# Substitutions in a minibinder against lumazine synthase

The target is a bacterial 6,7-dimethyl-8-ribityllumazine synthase.

Target sequence: MRVIEGELDAKGLRFGVVVSRFNGFITEPLMVAAVDTLLRHGAASDDIVVVRVPGAWEIPQAAARLCERPDIDAVIALGCLMRGDTIHFDLIAGEVTKGLGALSRGRVPVAFGVLTTDGLEQSIHRAGAKHGNKGGEAAMAAIEQARVCAALRRGGEGAAATTTGGARPRGKRR

Starting binder sequence: GAEEVRAEGERLLAYFRAVSDALRADPGSEELNRASLRAMKDLYSFILEYVLEYAENPELQRLFQEIWDDIQARSR

Structure prediction before any mutation:
């Protein structure tokens, strides 16, 4: 039996972080925890791009553009939708989830850090208070999945694994 | 209590300000960059931990707002 798993080592990986401004009281703590997690696992600050968008609706659009960049190894989507914020909650939450899910099956993993909660207290508890920080958790998933996806691509392509067994070489500029 | 929370918040803010000032003097330092980000994370966690519990305490709410504004100003 062969087991493939991703190391929690972000060295040499490049990340796109999309964060919505709507509910910034929650999403800013998510973003800072995500970036902190990447840096603590070896990412260079120059290898992290943070993209701010107006609200959760815009997250899949920005994520799609980041996924198209050949120099991005993983995307992290950060946002917060609270049921009381809009009568369109279910529509927006569903469209965001579906859009990010579709993108995540493409070339690079897309880590899901968009909170869908019943209100402010639940959101607070998931953004760094009592129940951890979903932004940091999404960053951990992005690191691991970038490594897993790279290992799986080496098995299908053969070449990149022969030198280091790590992530593919630093992403190429277009 | 409220006095202990204020003291903790002021201590965390003082540290963030010190690291931010050091980073401005040495903006290429990865160590200071990480320390600044960690200090921001600690301040956000502090606010989120206490903001609802002390919703009726105007002095603490003012401190939370001061911290929030300072993070925004110094992070960009």

Every structure and change in binding described here is computed, not measured.

## Glu49→Tyr

Glu49, on the binder's second helix, only grazes the target's Ala129 and Lys130. Should we expect Glu49→Tyr to boost binding?

No, expect no change. Tyrosine rests against both loop residues, while binder Leu37 loses contact with target Asp36. The added loop contact seems to bring no net benefit, and the starting design remains the running best.

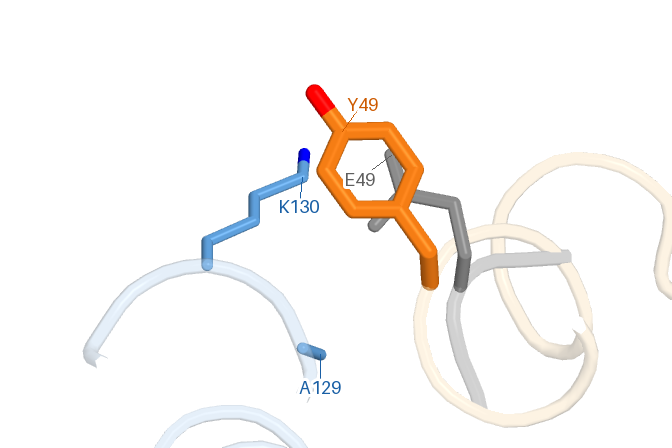
Glu49→Tyr beside target Ala129 and Lys130, with the old side chain gray, the new one orange and target residues blue. Only one of the repeated predictions is pictured each time, with dashes for its possible hydrogen bonds; a bond that most other predictions lack is treated as absent in the text.

## Trp68→Val

Trp68, on the binder's third helix, lies against target Gly24, Phe25 and Glu28. What does Trp68→Val do to affinity for the target?

It lowers predicted affinity, so tryptophan stays. Valine reaches Gly24 and Phe25 but not Glu28, and several contacts shift elsewhere. A small branched side chain probably cannot cover this patch as the broad indole ring does.

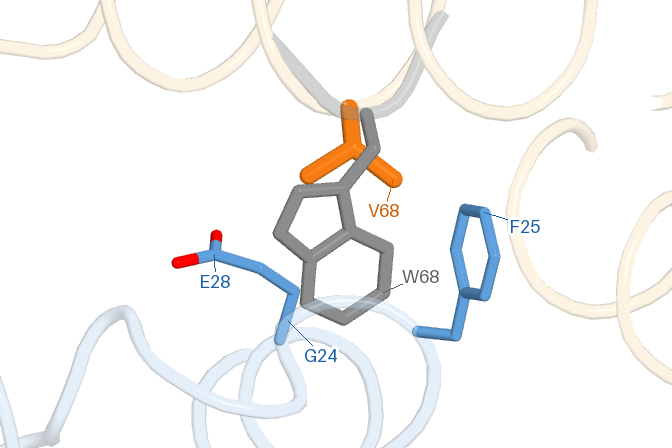
Trp68→Val near target Gly24, Phe25 and Glu28, with the old binder laid onto the new pose.

## Tyr44→His

The binder's Tyr44, on helix 2, touches Glu28, Pro29 and Val32 on a target helix. What does Tyr44→His do to binding?

Nothing notable; predicted binding holds steady. Histidine meets the same three residues, suggesting that a smaller ring can do this job. The running best keeps tyrosine.

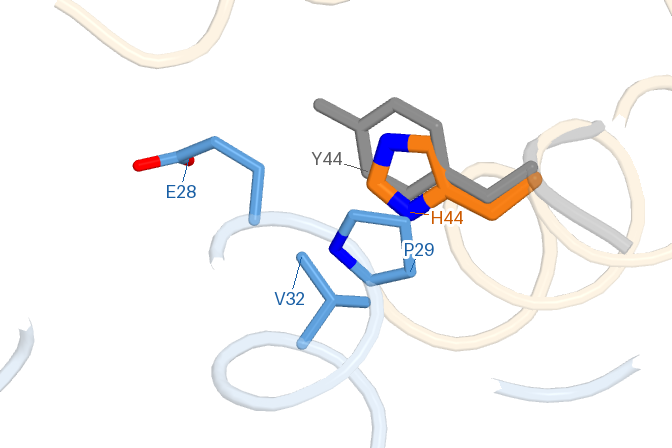
Tyr44→His with target Glu28, Pro29 and Val32.

## Asn33→His

Asn33, on the binder's second helix, makes no lasting contact with the target. Does Asn33→His make this a weaker binder?

No, modelled binding is unchanged. Histidine finds no consistent partner either, which may be why, although binder Leu37 loses touch with target Asp36. The substitution is dropped.

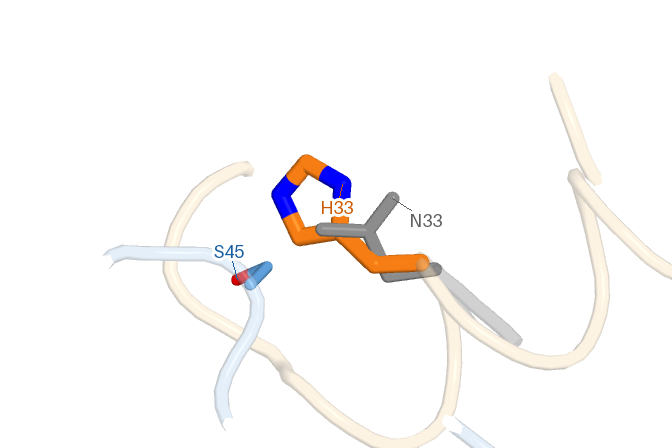
Asn33→His near target Ser45.

## Tyr44→Met

Methionine now replaces the binder's Tyr44 ring, which covers target Glu28, Pro29 and Val32. Is this variant predicted to strengthen or weaken binding?

Neither; predicted binding stays about the same, and tyrosine remains. Methionine preserves all three contacts, so covering this surface appears to matter more than being aromatic.

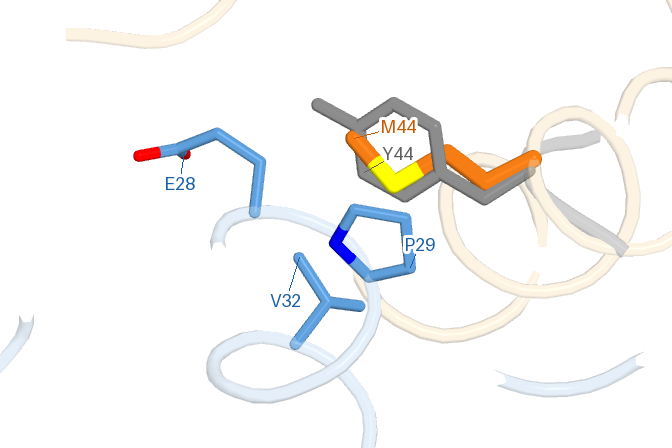
Tyr44→Met with target Glu28, Pro29 and Val32.

## Leu37→Asp

Binder Leu37, on helix 2, sits against target Val32, Val35 and Asp36. Should we expect Leu37→Asp to boost binding?

No, expect a steep decline. The variant cannot be placed reliably on the target, so its contacts are unknown. A negative charge would probably be unwelcome beside two nonpolar valines and another aspartate. Leucine stays.

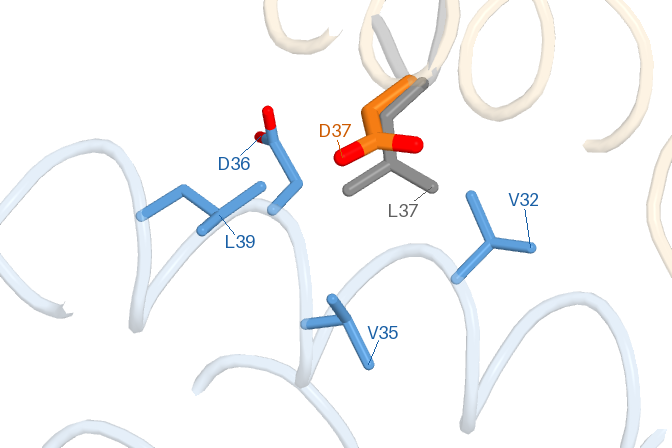
Leu37→Asp laid onto the earlier design's pose, near target Val32, Val35, Asp36 and Leu39.

## Tyr44→Gln

This variant puts glutamine where the binder's Tyr44 meets target Glu28, Pro29 and Val32. What does that do to affinity?

It lowers predicted affinity sharply and is discarded. Glutamine keeps Pro29 and Val32 but loses Glu28. Its flexible, polar amide may cover the patch less well than either ring or the nonpolar methionine.

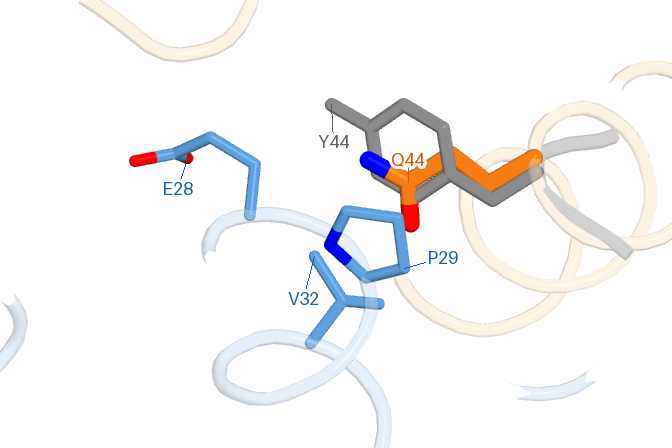
Tyr44→Gln with target Glu28, Pro29 and Val32.

## Met40→Lys

Met40, on the binder's second helix, touches only target Val32. What does Met40→Lys do to binding?

It strengthens predicted binding, and this variant becomes the running best. Lysine touches the same valine, so that contact does not explain the gain. A more polar side chain may simply suit this spot.

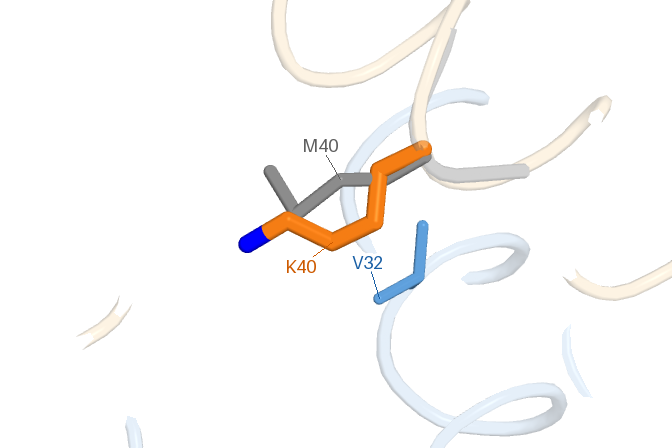
Met40→Lys beside target Val32.

## Leu48→Trp

Binder Leu48, on helix 2, nestles among target Phe25, Pro29, Ile124 and Ala127. Does Leu48→Trp make this a weaker binder?

Yes, it is predicted to be much weaker, so leucine stays. Tryptophan retains those neighbours and adds target Ile26. However, binder Arg38 loses a salt bridge to target Asp36, and binder Lys40 and Lys41 part from target Val32. The bulky ring plausibly pushes the helix out of position.

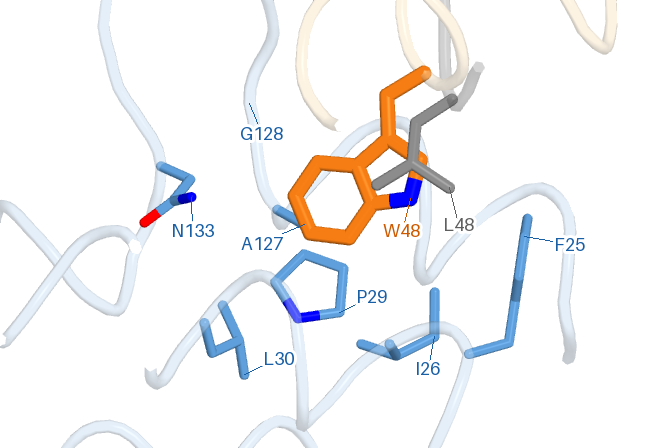
Leu48→Trp among target residues including Phe25, Ile26, Pro29 and Ala127.

## Asn33→His alongside Lys40

With Lys40 in place, the binder's Asn33 still has no stable target contact. Is Asn33→His predicted to strengthen or weaken binding in this setting?

Neither; predicted binding is again about the same. Histidine still does not engage the target and is not carried forward.

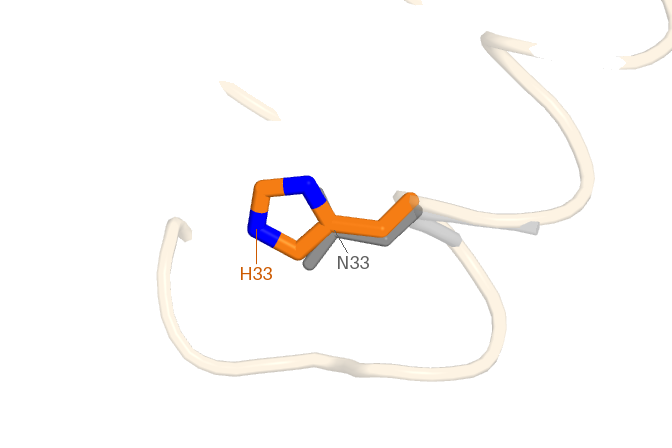
Asn33→His, with no target residue close enough to draw.

## Glu59→Asp

Glu59, on the binder's third helix, has no regular partner on the target. Should we expect Glu59→Asp to boost binding?

No, expect no change. Aspartate keeps the charge and likewise makes no lasting contact, so the shorter chain probably matters little. Glutamate remains.

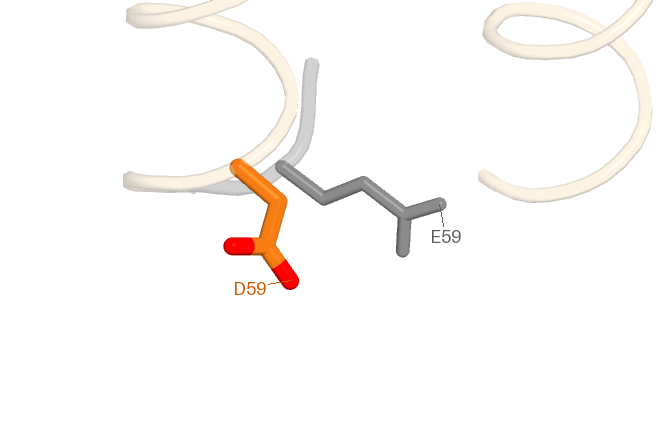
Glu59→Asp, with no target residue near enough to show.

## Leu37→Lys

Lysine here replaces binder Leu37, the neighbour of target Val32, Val35 and Asp36. What does this do to affinity?

It lowers computed affinity greatly, and no dependable bound arrangement emerges. Although lysine could in principle pair with Asp36, both charges have now fared badly, suggesting that the valines need a hydrophobic partner. Leucine is retained.

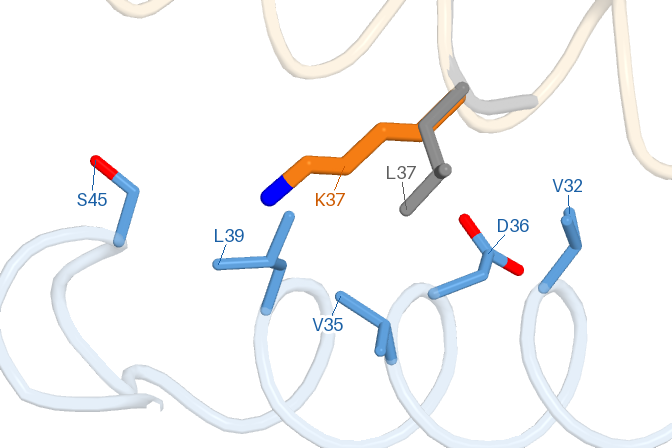
Leu37→Lys laid onto the earlier design's pose, near target Val32, Val35, Asp36, Leu39 and Ser45.

## Lys40→Thr

The binder's Lys40 lies against target Val32. What does Lys40→Thr do to binding?

Nothing notable; modelled binding holds steady, and lysine stays. Threonine also touches Val32. Since it is neutral, the earlier gain over methionine probably does not depend on positive charge.

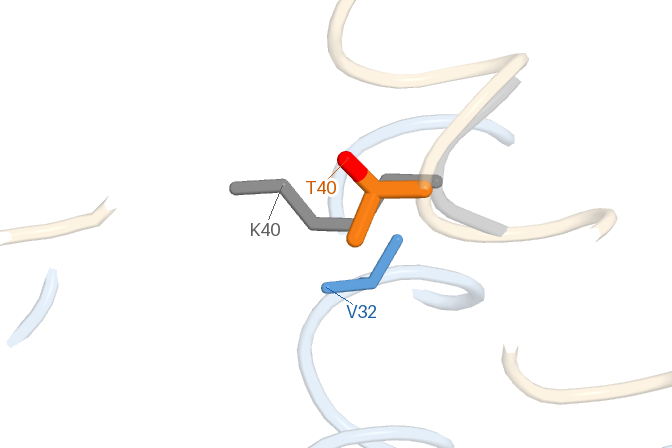
Lys40→Thr beside target Val32.

## Leu37→Tyr

This variant puts an aromatic ring where binder Leu37 contacts target Val32, Val35 and Asp36. Does Leu37→Tyr make this a weaker binder?

No, it is predicted to be stronger and becomes the running best, with Lys40 retained. Tyrosine keeps both valines and trades Asp36 for target Leu39, a more hydrophobic set of neighbours that may explain the gain. Elsewhere, binder Glu30 gains a hydrogen bond to the backbone of target Ser45, and binder Trp68 reaches target Pro29, while binder Lys40 and Lys41 leave target Val32.

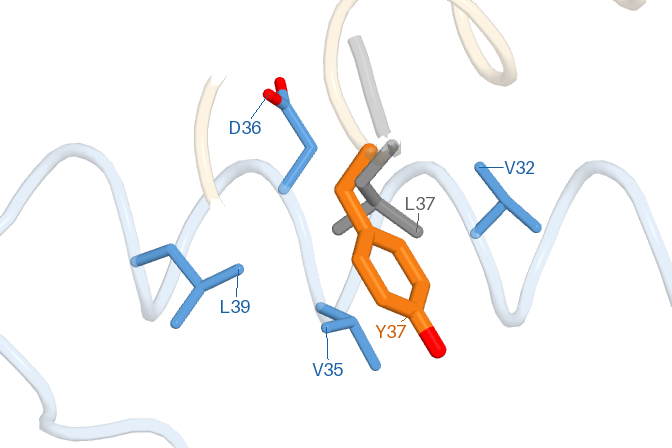
Leu37→Tyr with target Val32, Val35, Asp36 and Leu39.

## Tyr37→Val

The binder's Tyr37 spans target Val32, Val35 and Leu39. Is the Tyr37→Val variant predicted to strengthen or weaken binding?

Neither; predicted binding stays about level, and tyrosine is kept. Valine touches target Val35, Asp36 and Leu39. A ring thus seems unnecessary, and the contact with Leu39, which leucine lacked, may matter more than size.

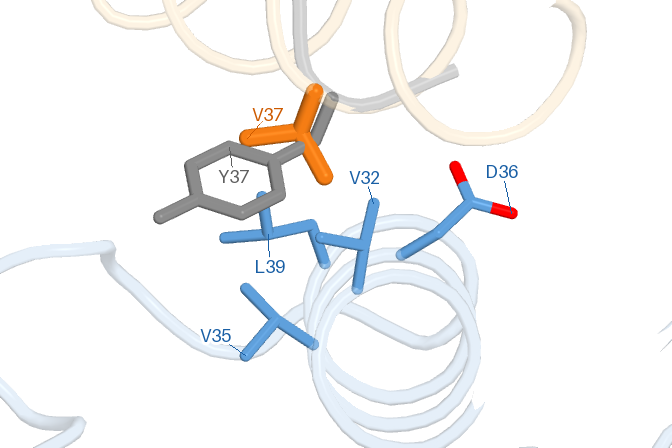
Tyr37→Val with target Val32, Val35, Asp36 and Leu39.

## Lys41→Asn

Binder Lys41, on helix 2, leans on target Ala33 and Asp36. Should we expect Lys41→Asn to boost binding?

No, expect no change. Asparagine keeps both contacts and forms a hydrogen bond to Asp36, perhaps making up for the lost charge attraction. Lysine remains.

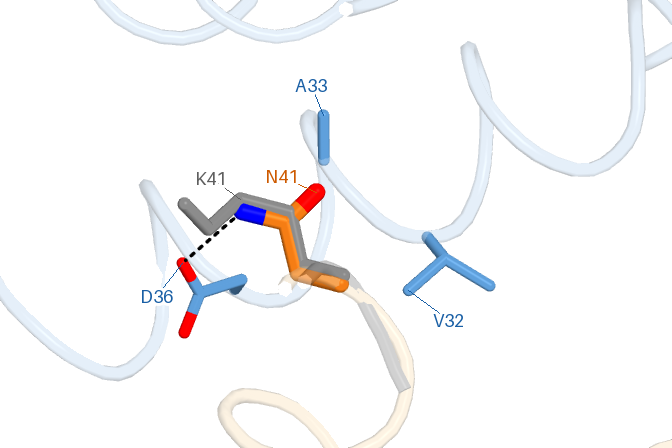
Lys41→Asn with target Val32, Ala33 and Asp36.

## What this target wants from a binder

The best design overall carries Met40→Lys and Leu37→Tyr. It is predicted to bind far better than the starting design, and its interface is modelled with confidence.

Final binder sequence: GAEEVRAEGERLLAYFRAVSDALRADPGSEELNRASYRAKKDLYSFILEYVLEYAENPELQRLFQEIWDDIQARSR

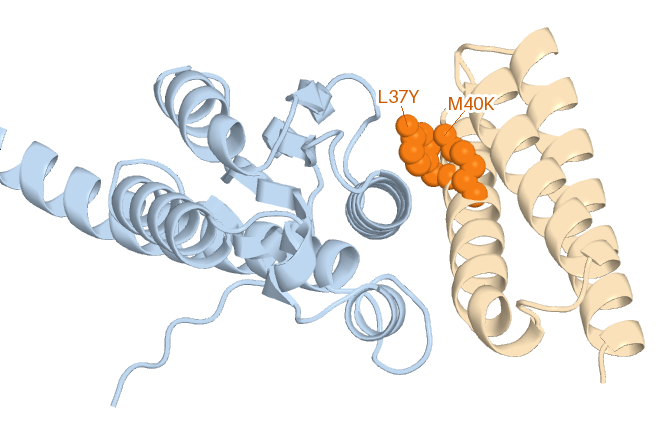
The final complex, with the target pale blue, the binder pale orange and the substituted side chains Lys40 and Tyr37 as orange spheres.

The predictions favor a largely hydrophobic face on binder helix 2, supported from helix 3 by a broad side chain such as Trp68. Binder position 37 does best with tyrosine or valine against target Val35 and Leu39. Position 44 accepts tyrosine, histidine or methionine across target Glu28, Pro29 and Val32. Position 48 suits leucine, and position 40 favors lysine or threonine over methionine.

Binder Ile47 and Val51 also cover target Phe25, and binder Leu52 meets target Glu121 and Ile124. Polar links join binder Glu30 and Asn33 to target Ser45, binder Arg38 to target Asp36, and binder Ser45 to the backbone of target Gly128. No variant isolates the worth of these contacts.

The substitutions to avoid, by these predictions, are a charge of either sign at binder position 37, glutamine at 44, tryptophan's bulk at 48 and shrinking 68 to valine. Extra contact alone, as with tyrosine at 49 or asparagine at 41, need not improve predicted binding.